Mutating a minibinder against a bacterial HIT domain-containing protein

The surface that the binder covered on this bacterial HIT domain-containing protein ran from helices near the N-terminus, across a stretch of loops and strands, to a helix near the C-terminus. The binder was a 77-residue miniprotein with three helices.

Target sequence: MNKILYSPWRLKYILSKKKKECIFCIRPSAKNDEKHFILYRSKFSFVILNMFPYNNGHLMVVPFKHVAGLNDLSKEEIDDLFETVQLCEKVITNNYHPDGINIGMNLGKAAGAGIDEHLHVHLVPRWNGDTNFMTATGSTRVIPESFETAYQQLKEQFDSEQVKK

Starting binder sequence: QDKYANFPDERTRMMFIWEEFQEYALLLIYLLEKGEFTKDEAREDAKEIVEYFRKQYGLDDEQVKLMEKFFEKILNQ

This is the structural model for those sequences.
Amino acid sequence: MNKILYSPWRLKYILSKKKKECIFCIRPSAKNDEKHFILYRSKFSFVILNMFPYNNGHLMVVPFKHVAGLNDLSKEEIDDLFETVQLCEKVITNNYHPDGINIGMNLGKAAGAGIDEHLHVHLVPRWNGDTNFMTATGSTRVIPESFETAYQQLKEQFDSEQVKK
Amino acid sequence: QDKYANFPDERTRMMFIWEEFQEYALLLIYLLEKGEFTKDEAREDAKEIVEYFRKQYGLDDEQVKLMEKFFEKILNQ
Repeated sequence: MNKILYSPWRLKYILSKKKKECIFCIRPSAKNDEKHFILYRSKFSFVILNMFPYNNGHLMVVPFKHVAGLNDLSKEEIDDLFETVQLCEKVITNNYHPDGINIGMNLGKAAGAGIDEHLHVHLVPRWNGDTNFMTATGSTRVIPESFETAYQQLKEQFDSEQVKK
Repeated sequence: QDKYANFPDERTRMMFIWEEFQEYALLLIYLLEKGEFTKDEAREDAKEIVEYFRKQYGLDDEQVKLMEKFFEKILNQ
């Protein structure tokens, strides 16, 4: 390891690693799932909690396979992916009771994909009026529940559903 | 360059900025687990990442504080 600790080259190093490493592919063993916000592992996919502080319950379902589009998944992989999406809908509904759920994918940079080389399905719970998060009055900008508590509550629900299977 | 400048509303833009930010946080945790960084080095990296996001996306002080608080929690566990 280099012993040079200048700030500008450290950022360049991290940006270089971000380009070379797909964060969805470098998942650790199941023993570290909590540190990586992983809630559930199916045969071909995993569920990860997005810690967006303005909206609780944003989940992503991610195939283990590194593919950019749906046409690169087999029938079995598609079945497993959307079965996992079904499970996520149940868990979100039971835990947060949202007014609705946006479920979708952003394929390619023009659709707004942050990671456009590794497809993933977003599930975003919605509440009536939540588009107004920029107001400074009575609208809470930050979820008061800690993300550790949110992770644990969701993990318990996924674990309960996995035992039933 | 703001990858998300053309989104129709600020909530959607911030969701994607935050998704990208979490990816860097997960990368930092991974590099720590591999032994490539000490915790002190990772804390310095966290500061650089937050400043990168501030400049890249024009984040205000409240948004920056949320990102700093997030890193404090995940790097001190």

Every structure and outcome here was computed by a prediction model, and none was measured in the lab. Each design added mutations to the working design, the best binder so far, and was compared with it.

The predicted outcome of Q22M/L66M was a less stable complex. In helix 1, the binder's Gln22 had hydrogen bonded to the backbone of the target's Leu49 and Met51. Methionine lay against target Phe37 and Met51 but could not replace those bonds, a plausible cost. In helix 3, Met66 kept the target's Pro53 and exchanged Tyr54 and Val142 for Pro144. Either mutation could have been responsible, and both were dropped.

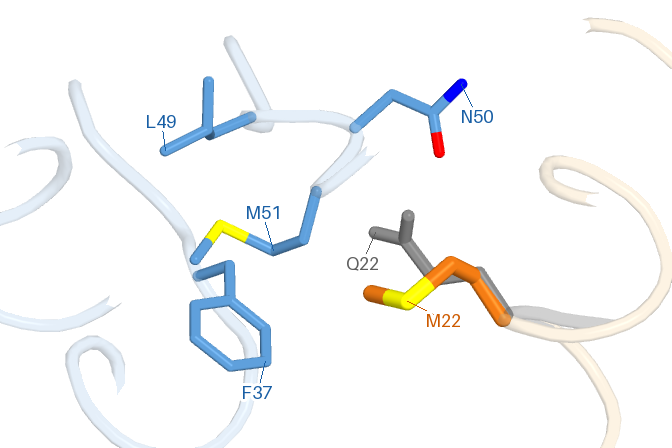
Q22M beside target Phe37, Leu49, Asn50 and Met51, with the old side chain in gray, the new one in orange and target residues in blue. Here and below, any dashes link polar atoms that lie close in one sampled model; the description keeps to bonds found in a majority of the models.

With I29R/K73V introduced, predicted affinity held steady. In helix 1, the binder's Ile29 had only grazed target Lys35, whereas arginine rested against it and hydrogen bonded to its backbone. In helix 3, Val73 traded a faint contact with target Glu148 for one with Pro144. The new contacts brought no net benefit, and the starting binder remained the working design.

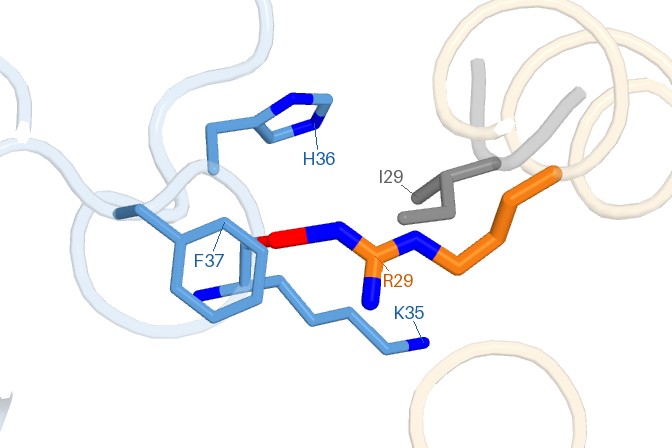
I29R beside target Lys35, His36 and Phe37.

Put simply, D45E/Y52L was predicted to leave the binder sticking just as before. Both positions lay in helix 2. The longer Glu45 lost aspartate's salt bridge to target Arg10 but reached the backbone of Leu11 with a hydrogen bond. Leu52 merely brushed target Leu15, where tyrosine had covered both Leu11 and Leu15. Either these contacts mattered little or the changes offset each other. Neither was kept.

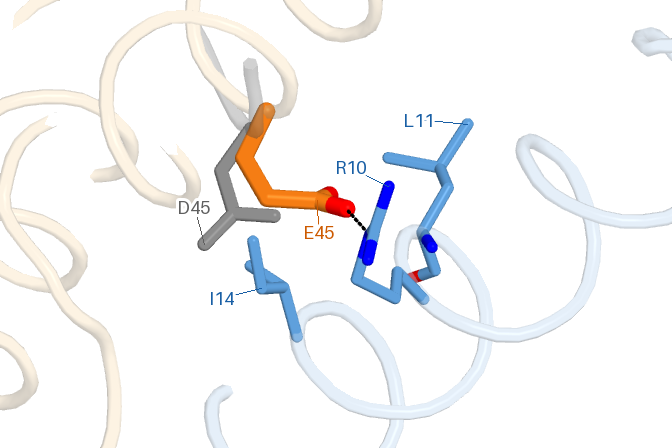
D45E beside target Arg10, Leu11 and Ile14.

D45E/E48L yielded a binder expected to grip as firmly as the working design. This time Glu45 preserved the salt bridge to target Arg10, though it left Ile14. Leu48, also in helix 2, gave up glutamate's hydrogen bond to target Ser7 and came only lightly against Tyr6. That bond seemed dispensable, although a new salt bridge between binder Asp9 and target Arg126 may have compensated. The pair was set aside.

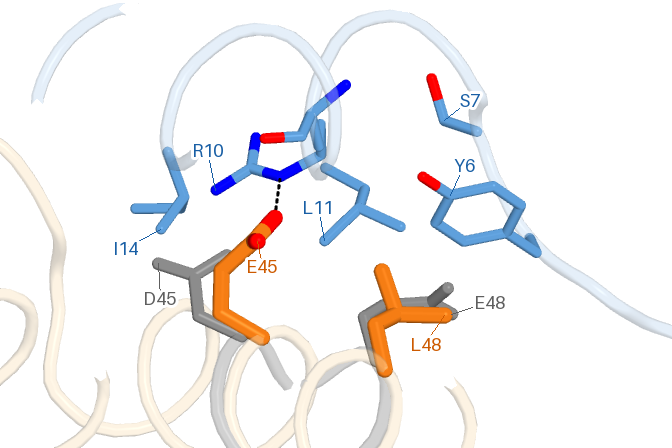
D45E/E48L beside target Tyr6, Ser7, Arg10, Leu11 and Ile14.

Under E19D/L66R, predicted affinity moved downward. In helix 1, the binder's Glu19 had reached target Met60 and hydrogen bonded to His120, but the shorter aspartate met only His122. Arg66 gained a hydrogen bond to target Tyr54 and lost Val142, while binder Phe70 came away from target Phe147. Both replacements of Leu66 had now accompanied a decline, hinting that leucine suited this nonpolar patch, though neither was tested alone. The working design stood.

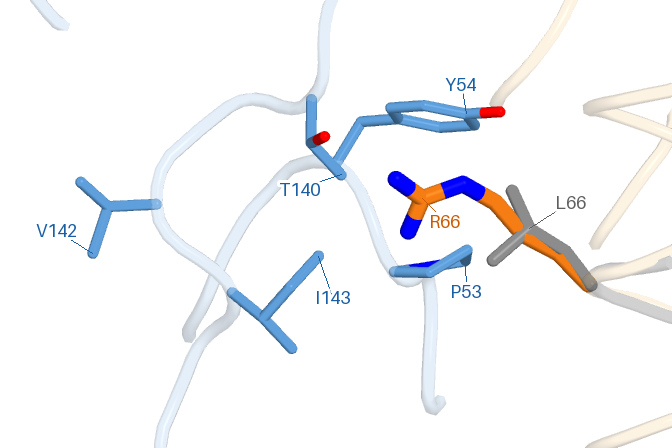
L66R beside target Pro53, Tyr54, Val142 and Ile143.

The predicted outcome of R11Y/E23D, both in helix 1, was a more stable complex. The binder's Arg11 had formed a salt bridge with target Asp130 but also sat close to the positive Arg126. Tyrosine removed that like-charge pairing, laid its ring against target Phe52 and Thr131, and hydrogen bonded to Asn55. Asp23 stayed against target Lys18 and Ile23 but lost the salt bridge to Lys18 and the contact with Ile115. Tyrosine looked the likelier source of the gain, though the two were not separated. This became the working design.

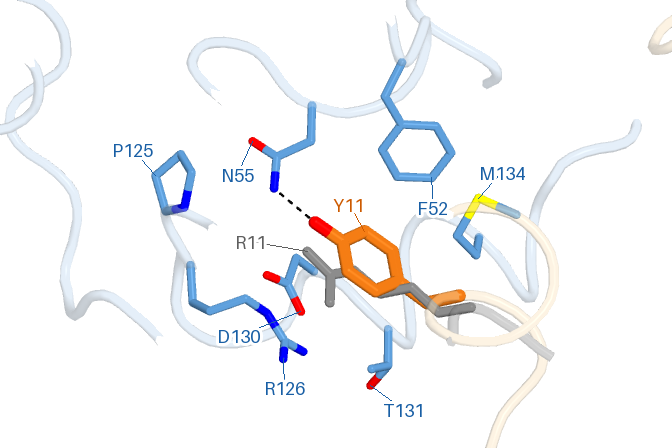
R11Y beside target Phe52, Asn55, Arg126, Asp130 and Thr131.

With I29L/D45V introduced, predicted affinity rose. The binder's Leu29 extended isoleucine's contact with target Lys35 to include His36. Val45 still touched target Arg10, but without the salt bridge. Elsewhere, binder Gln22 swapped its hydrogen bond with the backbone of target Leu49 for one with Asn50. An exposed salt bridge can be worth little because water competes for both charges, which may explain why this one could be spared. The contacts did not fully explain the gain. Both mutations were carried forward.

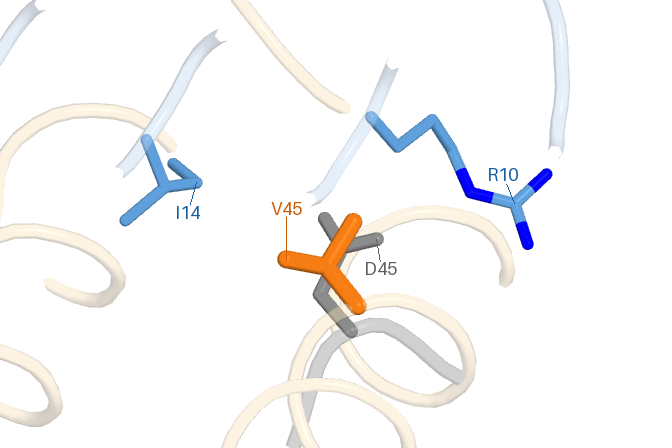
D45V beside target Arg10 and Ile14.

Put simply, L26F/K73Y was predicted to make the binder stick more tightly. In helix 1, the binder's Leu26 had touched target Arg27 and Phe37, and phenylalanine added Ile23 and His36. Lys73 had hardly reached the target, whereas tyrosine lay against its Phe37, Phe147 and Glu148. Both new rings thus met target Phe37, probably burying more nonpolar surface, and binder Asp23 formed a salt bridge with target Lys18. The credit could not be divided, and both mutations joined the working design.

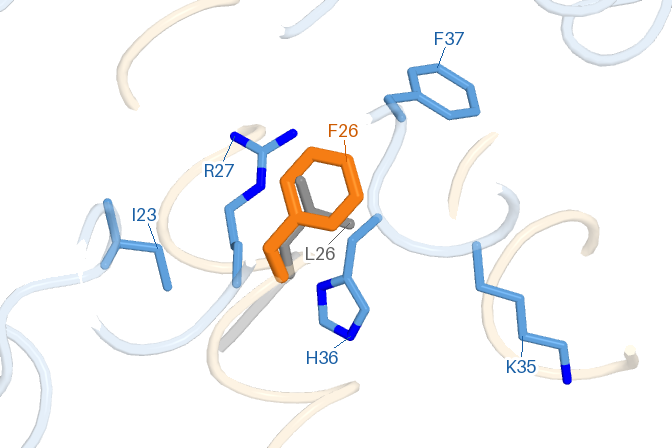
L26F beside target Ile23, Arg27, His36 and Phe37.

Y30F/N76D yielded a binder expected to grip just as firmly. In helix 1, Phe30 kept tyrosine's contact with target Ile26 and added Ala30, suggesting that the hydroxyl had contributed little. Near the binder's C-terminus, Asn76 had made no lasting contact, and aspartate only skimmed target Lys35. Neither was adopted.

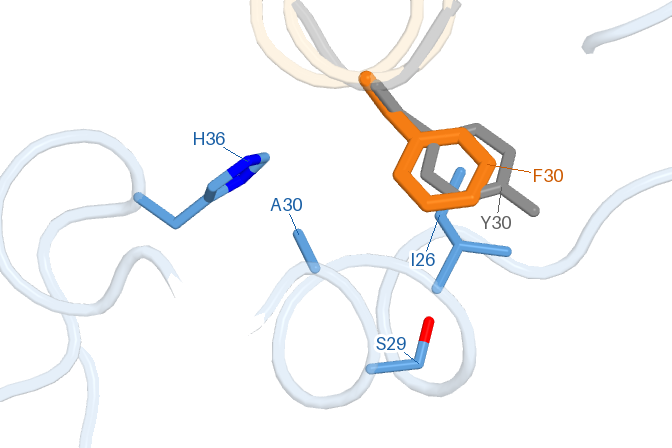
Y30F beside target Ile26 and Ala30.

Under L31D/Y52H, predicted affinity did not move. In helix 1, the binder's Leu31 had loosely bordered target Tyr13, Ile14 and Lys17, and aspartate made a salt bridge with Lys17. His52 preserved tyrosine's contacts with target Leu11 and Leu15. Meanwhile, binder Glu36 lost its hydrogen bond to target Tyr13. An added salt bridge did not guarantee a gain, and the working design stayed.

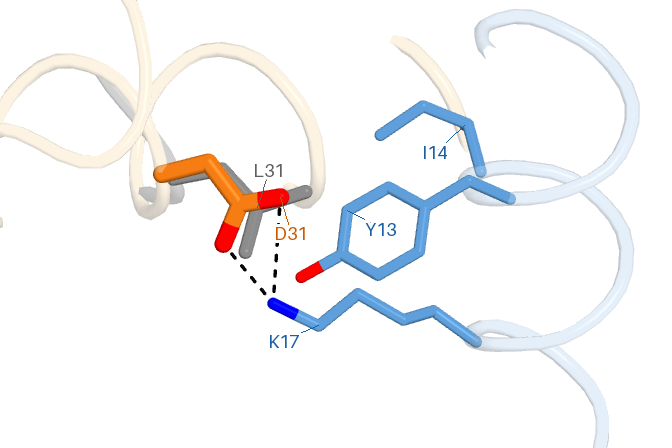
L31D beside target Tyr13, Ile14 and Lys17.

The predicted outcome of I49L/N76D was a complex of unchanged stability. In helix 2, Leu49 sat more closely against target Leu11 and Ile14 than isoleucine had, while Asp76 found no consistent partner. Exchanging one nonpolar isomer for another was apparently too modest a change to matter, and neither mutation was retained.

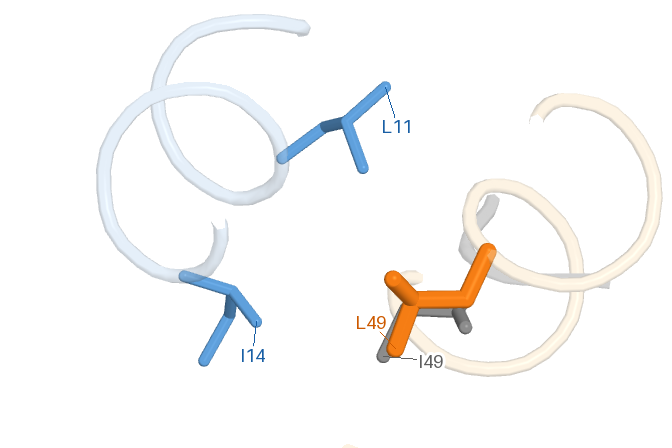
I49L beside target Leu11 and Ile14.

With E20D/Y30F introduced, predicted affinity held steady. In helix 1, the binder's Glu20 had lacked a lasting contact, and aspartate formed a salt bridge with target Lys18. Phe30 again touched target Ile26 and Ala30. Lys18 already had binder Asp23 as a partner, so another acid may have had little to add. The working design was unchanged.

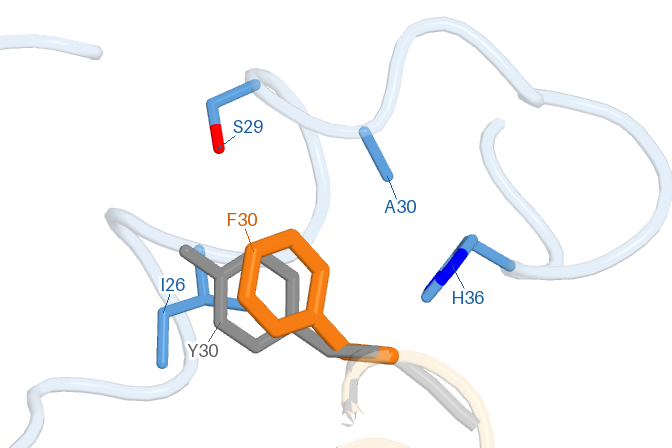
Y30F beside target Ile26, Ser29, Ala30 and His36.

Put simply, Q63I/K69L was predicted to leave the binder sticking as before. Both helix 3 positions had been marginal to the interface. Ile63 settled against target Tyr54, which glutamine had only brushed, and Leu69 stayed as loosely associated with target Phe147 as lysine had been. Nonpolar side chains seemed to offer little at this fringe, and they were not kept.

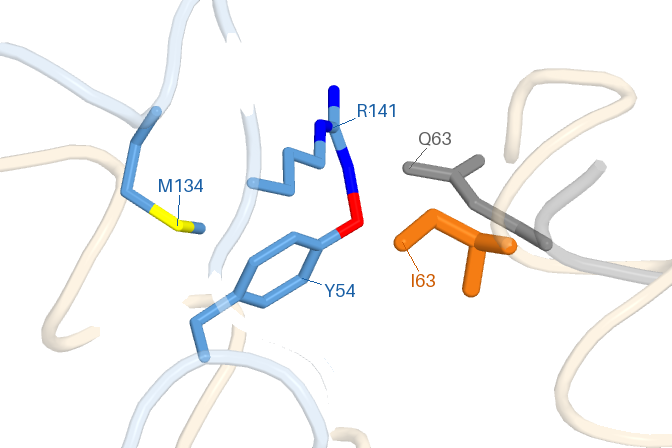
Q63I beside target Tyr54, Met134 and Arg141.

E36R/K47R yielded a binder expected to grip as firmly as the working design. In the loop after helix 1, the binder's Glu36 had hydrogen bonded to target Tyr13, while arginine simply leaned on it. Position 47, in helix 2, stayed clear of the target with either side chain. Tolerance of a charge reversal suggested that position 36 contributed little. Neither mutation was carried forward.

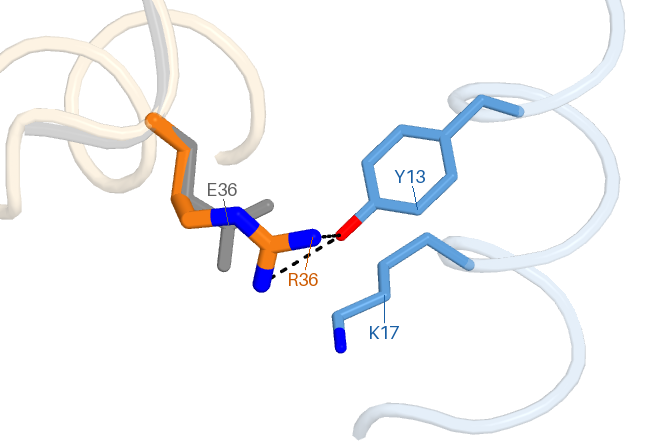
E36R beside target Tyr13 and Lys17.

Under F26H/I49W, predicted affinity moved downward. The binder's His26 kept phenylalanine's neighbors and even hydrogen bonded to target Arg27 and His36. A polar ring must shed water to be buried, however, and those bonds may not have repaid the cost. The bulky Trp49 reached target Leu11 and Leu15, while binder Tyr52 lost Leu15, possibly through crowding. Either could explain the decline, and both were discarded.

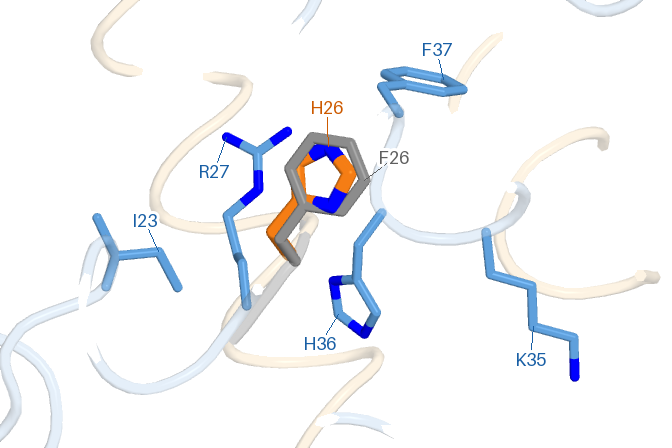
F26H beside target Ile23, Arg27, His36 and Phe37.

The predicted outcome of L27F/F70M was a less stable complex. In helix 1, Phe27 kept leucine's contacts with target Lys17 and Lys18 and added Glu21, Ile23 and Ile26, but binder Asp23 lost its contacts with target Lys18 and Ile23. Met70 retained target Phe37, Met51 and Phe147, yet offered no ring to these partners. The larger residue 27 may have displaced its neighbor, or the flexible methionine may have fitted less well. The pair was dropped.

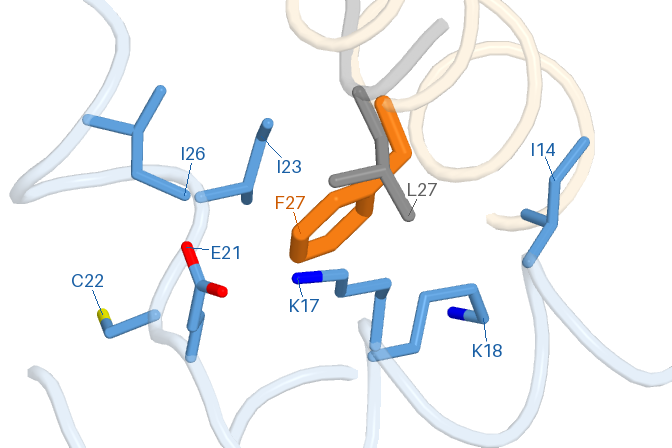
L27F beside target Lys17, Lys18, Glu21, Ile23 and Ile26.

The best design overall was the one reached with L26F/K73Y, carrying R11Y/E23D/L26F/I29L/D45V/K73Y in all. Its predicted binding was far better than that of the starting binder, and its interface was modelled with confidence.

Final binder sequence: QDKYANFPDEYTRMMFIWEEFQDYAFLLLYLLEKGEFTKDEAREVAKEIVEYFRKQYGLDDEQVKLMEKFFEYILNQ

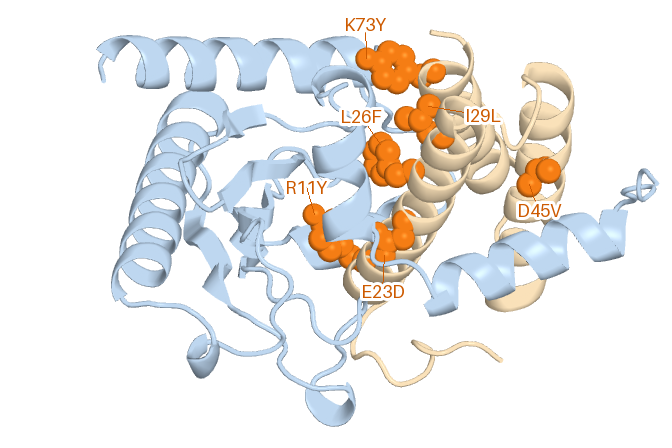
The whole final complex, with the target in pale blue, the binder in pale orange and side chains that differ from the start as orange spheres.

The predictions favored a binder that covered the target's aromatic residues, although paired mutations left each position's share uncertain. Binder Phe26, Phe70 and Tyr73 surrounded target Phe37, with Phe70 and Tyr73 also reaching Phe147. Binder Tyr11, Met14, Met15 and Trp18 covered target Phe52, and Leu66 rested on Pro53. The favored polar contacts were hydrogen bonds from binder Tyr11 to target Asn55, and from binder Gln22 to target Asn50 and the Met51 backbone. Leucine at binder position 29, valine at 45 and aspartate at 23 completed the preferred set.

The predictions argued against placing a positive charge beside target Arg126, replacing binder Gln22 or Leu66, shortening Glu19, putting histidine at 26 or methionine at 70, and adding bulky rings at 27 or 49. Extra salt bridges and nonpolar contacts around the rim made little predicted difference. What they favored most was well-fitted aromatic and nonpolar side chains around the target's Phe37, Phe52 and Phe147, with hydrogen bonds to its Asn50 to Asn55 loop preserved.